Nanobody design against a DegV family protein

The target was a DegV family protein from Anaerolineae, possibly a single domain of it.

Target sequence: MELVNSIRTRKKTIDRMLQLVEDGIGGRSPVRISVFHALANETAEELIGIALARFSPIECILSEISPVVGSHVGPGTVAIAYQAGG

Starting nanobody, numbered sequentially along the chain: QVQLQESGGGLVQAGGSLRLSCTASGRTDSIYLMGWFRQAPGKDREFVAAIRWRSGGTDNAGSVKGRFTISRDNAKNTVYLQMNSLKPEDTAVYYCAAYLVEVGLPATFRRYWGQGTQVTVSS

Backbone model:
């Protein structure tokens, strides 16, 4: 599993995250995706919807980061990890 | 789990229209997103269009934008793909797909396929 950008999320940042994931997948299959967030469920669900359509993963997991970890990375943080090929 | 049944495929001349339907049965309360993919001979299955089940938000592949419209009828658990201005390169088996969500910590989204319906566009 490769982690692509664990960064705080803004609207334009989602587009960049999705492009980095697409480049990393490189057309390989199957694709598995995990999305993590800190108090950013609405943003994470938007990312999930786009990722499901765009990357057609066989599985996608949505996890909320624990409150302790979330206070360190900051509210609004979204991260995406993927596994491709294999 | 969920069963997906496509219908509406067939033979049509270039420039024509077809409307595909896909009806879900089984665990339909867990549907998060439904959509259409297609597979032409010798090619990988590719994304066509999708609709988020609750919000109705849609996404279309660039190659079909402006020509294909996805819609839904939640009461019938059915998704539709209206295909206009069809081209020979749209010839493919069209597959209905659904992502079901298992709500939890973590929430998991899993993909299910229909059996496919053939669309053939002659020149």
């Amino acid at each position: 599993m490769e982690l692509v950008n664990s960064i705080r999320t803004r609207k334009k940042t989602i587009d960049r995250m999705l492009q980095l994931v697409e480049d990393g997948i490189g057309g390989r299959s199957p694709v598995r995706i995990s999305v993590f967030h800190a108090l950013a469920n609405e943003t994470a669900e938007e990312l999930i919807g786009i990722a499901l359509a765009r990357f057609s993963p066989i599985e996608c997991i949505l996890s909320e980061i624990s409150p302790v970890v979330g206070s360190h990375v900051g509210p609004g943080t979204v991260a995406i990890a993927y596994q491709a090929g294999g | 789990q969920v069963q997906l049944q496509e219908s509406g495929g067939g033979l049509v001349q270039a420039g024509g229209s077809l409307r595909l339907s896909c009806t879900a049965s089984g665990r339909t309360d867990s549907i998060y997103l439904m959509g259409w993919f297609r597979q032409a001979p010798g090619k990988d299955r590719e994304f066509v269009a999708a609709i988020r089940w609750r919000s109705g938000g849609t996404d279309n592949a660039g190659s079909v934008k402006g020509r294909f419209t996805i819609s839904r009828d939640n009461a019938k658990n059915t998704v539709y793909l209206q295909m206009n201005s069809l081209k020979p390169e749209d010839t493919a088996v069209y597959y209905c797909a659904a992502y079901l969500v298992e709500v939890g910590l973590p929430a998991t989204f899993r993909r299910y396929w229909g059996q496919g319906t053939q669309v053939t566009v002659s020149s």

All structures and effects on binding described here were computed predictions, not measurements.

The first mutant changed the nanobody's Tyr32 to Arg in CDR1 and Thr108 to Val in CDR3. It scored about level with the starting design, which remained the baseline. Tyr32 had hydrogen-bonded to the backbone of target Glu45 and lain against Ile48 and Leu52 on the same helix, whereas Arg found no steady partner. Val108 only grazed the target strand at Glu59, Cys60 and Ile61. Binder Leu33 picked up target Leu52, perhaps offsetting some of the loss.

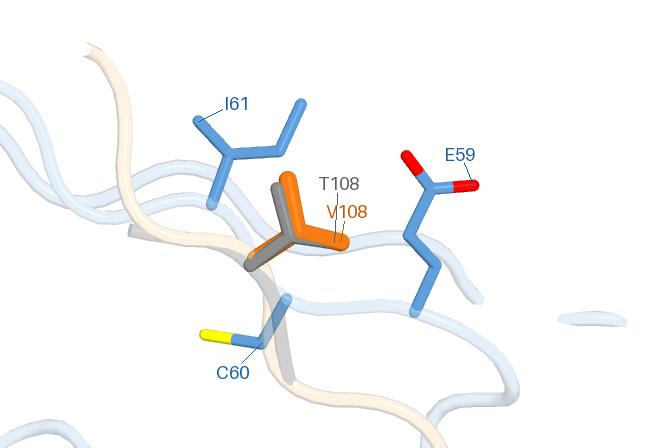
Thr108 to Val beside target Glu59, Cys60 and Ile61, with the old side chain gray, the new one orange and target residues blue. Each close-up shows one of several predicted models, with close polar atoms joined by dashes; the text counts only contacts that most of the models share.

Tyr32 to Leu, together with Tyr99 to His in CDR3, scored far below the baseline. The complex could not be modelled with confidence. Tyr99 had rested on target Leu52 and Pro57 and hydrogen-bonded to the Pro57 backbone. The shorter, more polar His may have served poorly there, but the two changes could not be separated.

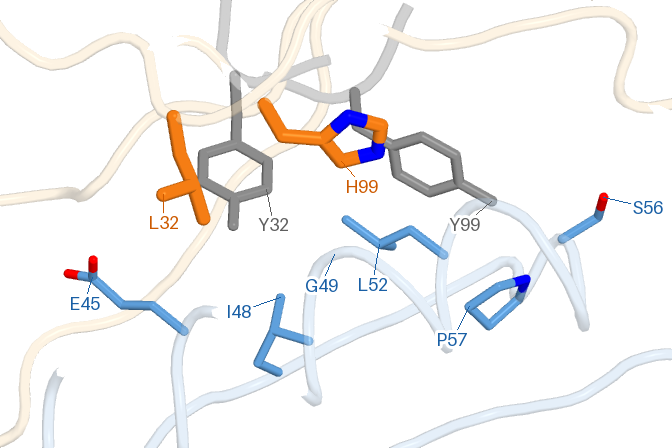
Tyr32 to Leu and Tyr99 to His, with target Glu45, Ile48, Gly49, Leu52, Ser56 and Pro57.

Pairing Tyr32 to Phe with Thr108 to Val was computed to be favorable, and this became the baseline. Phe32 gave up the hydrogen bond but kept its ring against target Ile48 and Leu52, while Val108 brushed Cys60 and Ile61. This mutant differed from the first only at position 32, suggesting that a nonpolar ring suited the helix's hydrophobic face better than a charged chain.

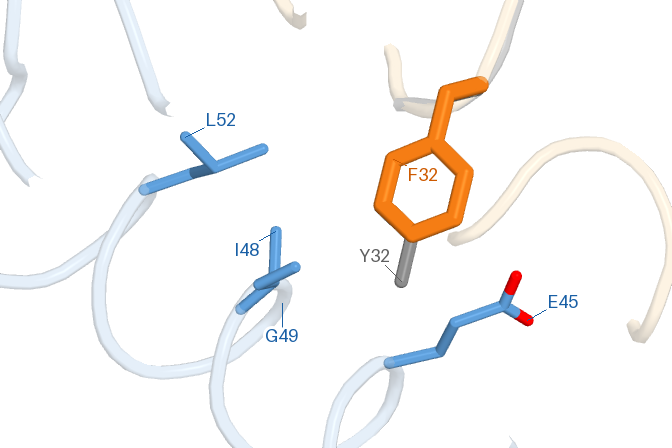
Tyr32 to Phe beside target Glu45, Ile48, Gly49 and Leu52.

The single CDR3 change Arg111 to Gly scored above the baseline and was carried forward. Arg111 had hydrogen-bonded to target Ser56 and Ile58, while Gly merely skimmed Ile58. However, target Ser56 gained a hydrogen bond from the binder's framework Arg45 and packing from its Tyr99 and Trp113. Removing the long side chain probably let these residues settle against the target loop.

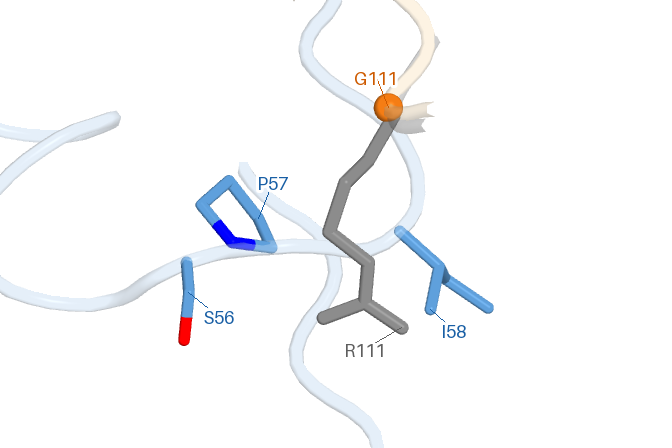
Arg111 to Gly beside target Ser56, Pro57 and Ile58.

A mutant carrying Arg52 to Lys in CDR2 and Tyr99 to Leu fell far below the baseline. Its placement on the target was uncertain. Binder Arg52 had hydrogen-bonded to the backbone of target Glu46. Lys kept the charge with fewer hydrogen-bond donors, and Leu lacked the hydroxyl with which Tyr99 could reach the backbone of target Pro57. Either might have mattered.

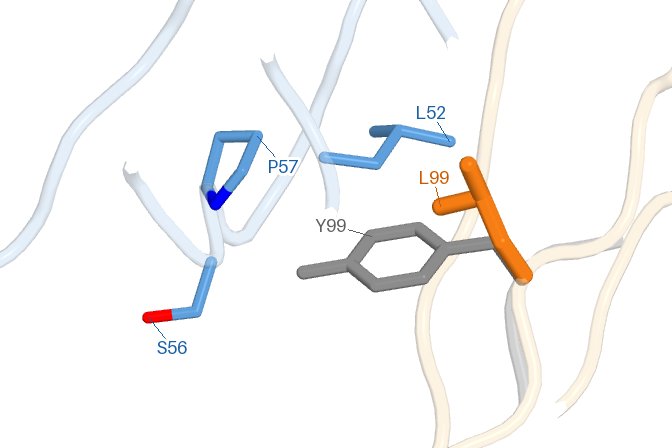
Tyr99 to Leu, laid onto the earlier design's pose, with target Leu52, Ser56 and Pro57.

Phe32 to Leu with Phe109 to His in CDR3 was computed to be strongly unfavorable. No reliable binding pose emerged. Phe32 had covered target Leu52, and Phe109 had nestled against target Ile48 and Cys60 while pairing its backbone with Cys60. A polar His plausibly fitted this hydrophobic spot badly, though Leu32 could also have been responsible.

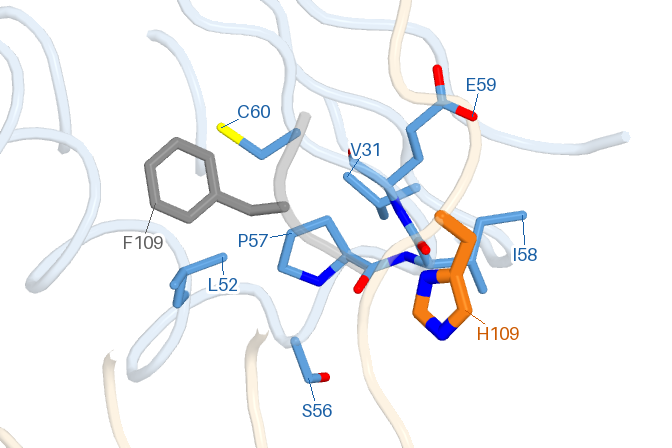
Phe109 to His, laid onto the earlier design's pose, with target Val31, Leu52 and the stretch from Ser56 to Cys60.

Changing Ala107 to Val and Phe109 to Ile, both in CDR3, also scored far below the baseline. Both positions kept their backbone hydrogen bonds to the target strand, and Val107 added packing against Leu62. Ile109 still touched target Cys60 but no longer reached Ile48, and binder Pro106 lost target Ser63. Strand pairing alone seemed insufficient, perhaps because Ile could not fill the ring's space.

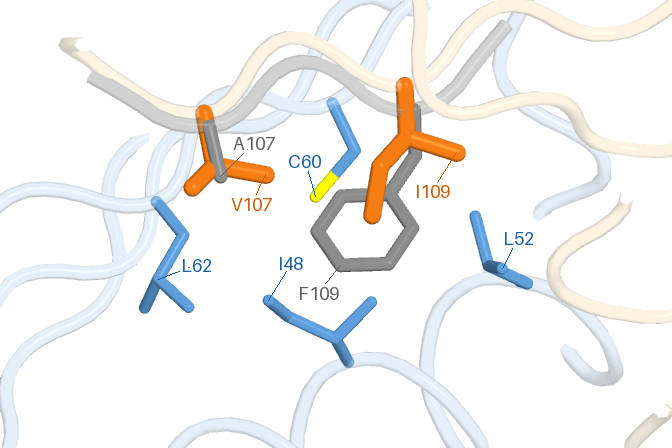
Phe109 to Ile and Ala107 to Val, with target Ile48, Leu52, Cys60 and Leu62.

For Pro106 to Phe with Arg110 to Trp, both in CDR3, the computed effect was very unfavorable. The prediction settled on no dependable pose. Pro106 had sat on target Ile61 and Ser63, and Arg110 had formed a salt bridge with target Glu59. Trp could not replace that charge pairing, and the bulky rings may have crowded the strand.

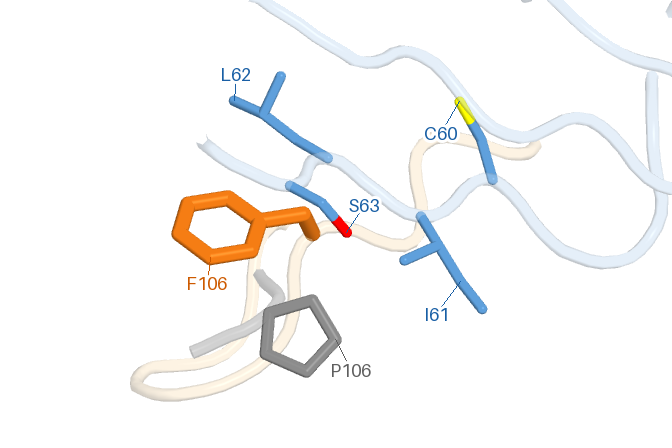
Pro106 to Phe, laid onto the earlier design's pose, with target Cys60, Ile61, Leu62 and Ser63.

Phe32 to Leu combined with Tyr99 to Thr scored far below the baseline. The nanobody again could not be placed with confidence. The changes removed the rings that had rested on target Leu52, and Thr was probably too short to reach the Pro57 backbone.

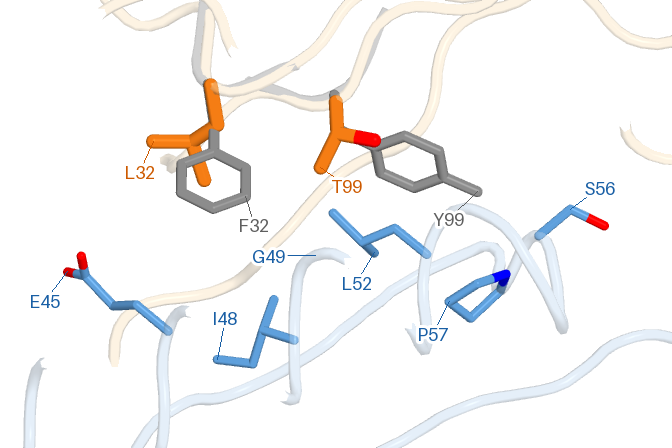
Tyr99 to Thr and Phe32 to Leu, laid onto the earlier design's pose, with target Glu45, Ile48, Gly49, Leu52, Ser56 and Pro57.

The next mutant, Phe32 to Tyr with Val108 to Arg, was computed to be highly unfavorable. Tyr32 lay on target Leu52 as Phe had, and Arg108 replaced Val's glancing contacts with a salt bridge to target Glu59 and packing on Ile61. These apparent gains did not explain the drop.

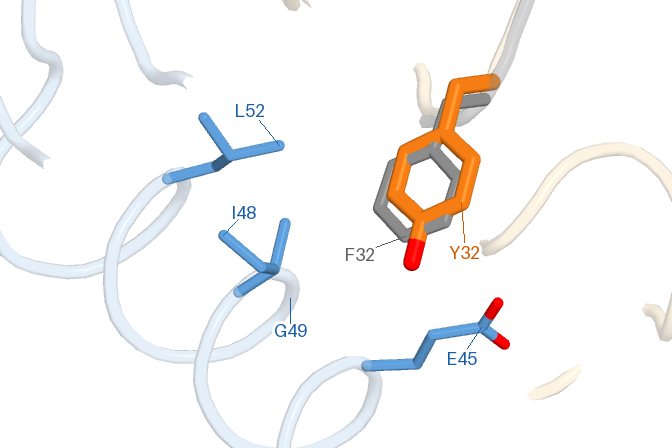
Phe32 to Tyr beside target Glu45, Ile48, Gly49 and Leu52.

Val103 to Arg and Pro106 to Lys, both in CDR3, together scored above the baseline and replaced it. Val103 had made no lasting contact, but Arg formed a salt bridge with target Glu45. Lys106 kept Pro's contacts with target Ile61 and Ser63. In CDR1, Phe32 gained target Glu45 and Leu33 gained Gly49. The new charge pair was a plausible cause, although neither change was tested alone.

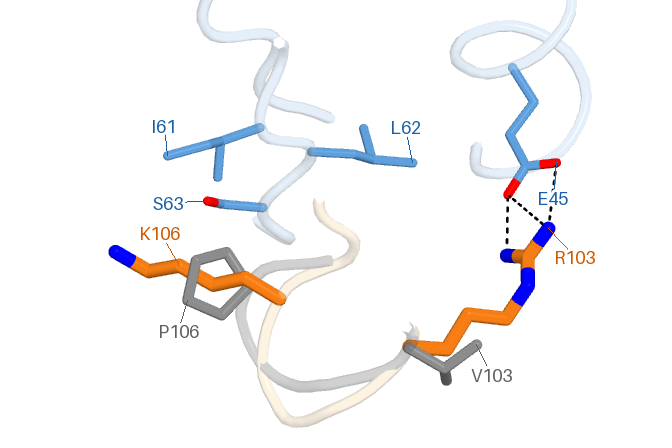
Pro106 to Lys and Val103 to Arg, with target Glu45, Ile61, Leu62 and Ser63.

With Phe32 to Leu and Arg103 to His, the design dropped far below the baseline. Its pose was too uncertain to interpret. Phe32 had spanned target Glu45, Gly49 and Leu52, and the short, mostly neutral His was unlikely to preserve the salt bridge to Glu45. Every mutant containing Leu32 had fared this way, though always alongside another change.

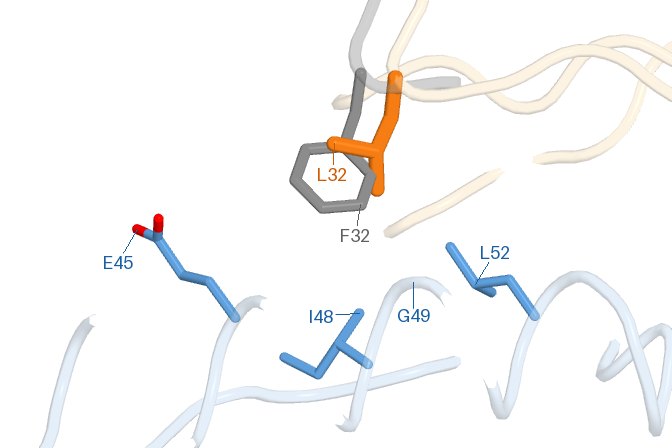
Phe32 to Leu beside target Glu45, Ile48, Gly49 and Leu52.

Arg52 to Met plus Gly111 to Thr was computed to be strongly unfavorable. Met52, like the Arg before it, only skirted the target helix, and Thr111 grazed target Pro57 instead of Ile58. Binder Tyr99 lost its contact with target Ser56 and its hydrogen bond to Pro57, and Val108 lost target Ile61. Restoring a side chain at 111 may have disturbed the fit at the loop, though Met52 could not be excluded.

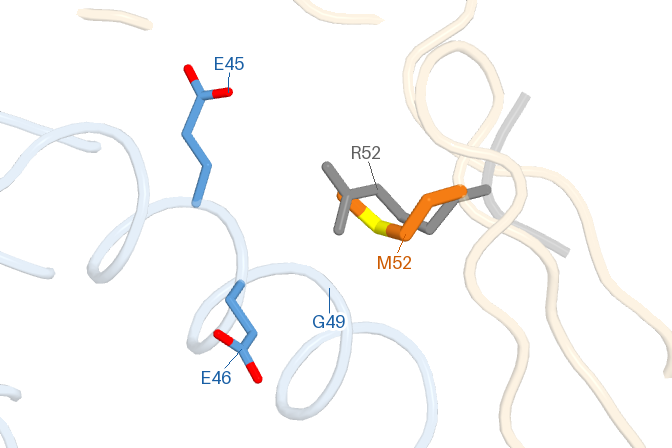
Arg52 to Met beside target Glu45, Glu46 and Gly49.

A mutant with Leu33 to Ala and Phe109 to Tyr scored far below the baseline. Tyr109 kept Phe's contacts and added a hydrogen bond to target Glu45. Ala33, however, lost Leu's contact with target Gly49, and binder Phe32 slipped off Glu45. Looser CDR1 packing or a hydroxyl in a hydrophobic site could each have outweighed the new bond.

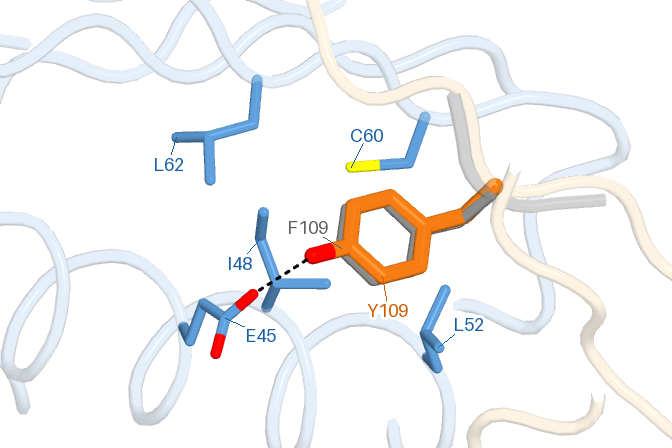
Phe109 to Tyr with target Glu45, Ile48, Leu52, Cys60 and Leu62.

Tyr99 to Arg, made alone, scored below the baseline. Arg kept the contact with target Leu52 and the hydrogen bond to the Pro57 backbone, but not the packing on Ser56 and Pro57. Binder Val108 also lost target Ile61, and Arg110 lost its salt bridge to Glu59. The flat ring therefore seemed to matter beyond its hydrogen bond.

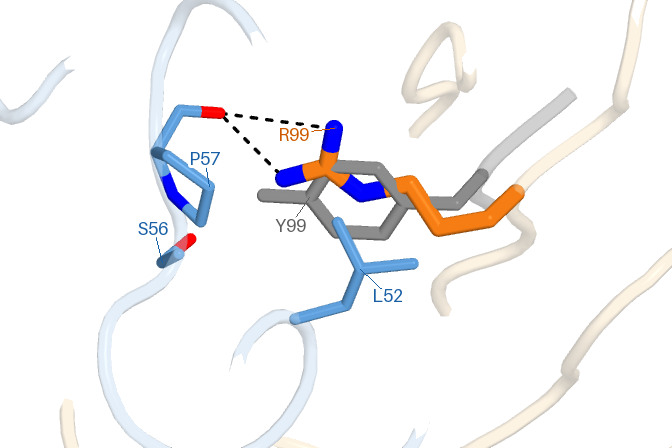
Tyr99 to Arg beside target Leu52, Ser56 and Pro57.

Phe109 to Gly with Arg110 to Trp was computed to be very unfavorable. No trustworthy pose was found. The changes removed both the ring against target Ile48 and Cys60 and the charge opposite Glu59, so their effects could not be told apart.

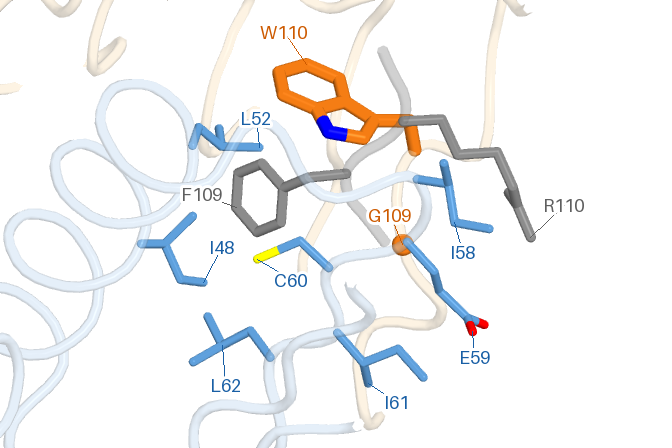
Phe109 to Gly and Arg110 to Trp, with target Ile48, Leu52 and the stretch from Ile58 to Leu62.

The best design carried Tyr32 to Phe, Val103 to Arg, Pro106 to Lys, Thr108 to Val and Arg111 to Gly. It scored far above the start, with a confidently predicted interface.

Final sequence: QVQLQESGGGLVQAGGSLRLSCTASGRTDSIFLMGWFRQAPGKDREFVAAIRWRSGGTDNAGSVKGRFTISRDNAKNTVYLQMNSLKPEDTAVYYCAAYLVERGLKAVFRGYWGQGTQVTVSS

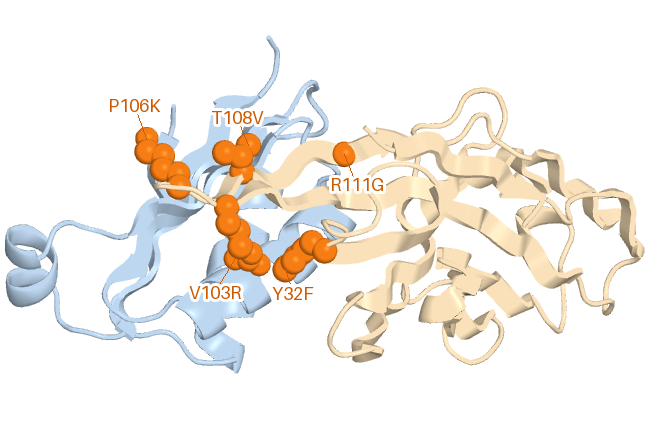
The whole final complex, with the target pale blue, the binder pale orange and side chains that differ from the start as orange spheres.

Overall, the predictions favored a binder that paired the backbone of positions 107 and 109 with target Leu62 and Cys60 and covered the neighboring helix and loop with rings. These were Phe109 on target Ile48 and Cys60, Phe32 on Leu52, and Tyr99 on Leu52, Ser56 and Pro57, supported by Leu33 on Gly49 and framework Phe37 and Phe47 on Ala53. The favored design also set Arg103 and Arg110 opposite target Glu45 and Glu59, and Lys106 and Val108 against Ile61, while Gly111 left room at the loop.

The predictions argued against Arg at binder position 99 and, from paired changes only, against other replacements of Tyr99 or Phe109, Leu at 32 and Trp at 110. Extra salt bridges or hydrogen bonds did not by themselves ensure better predicted binding.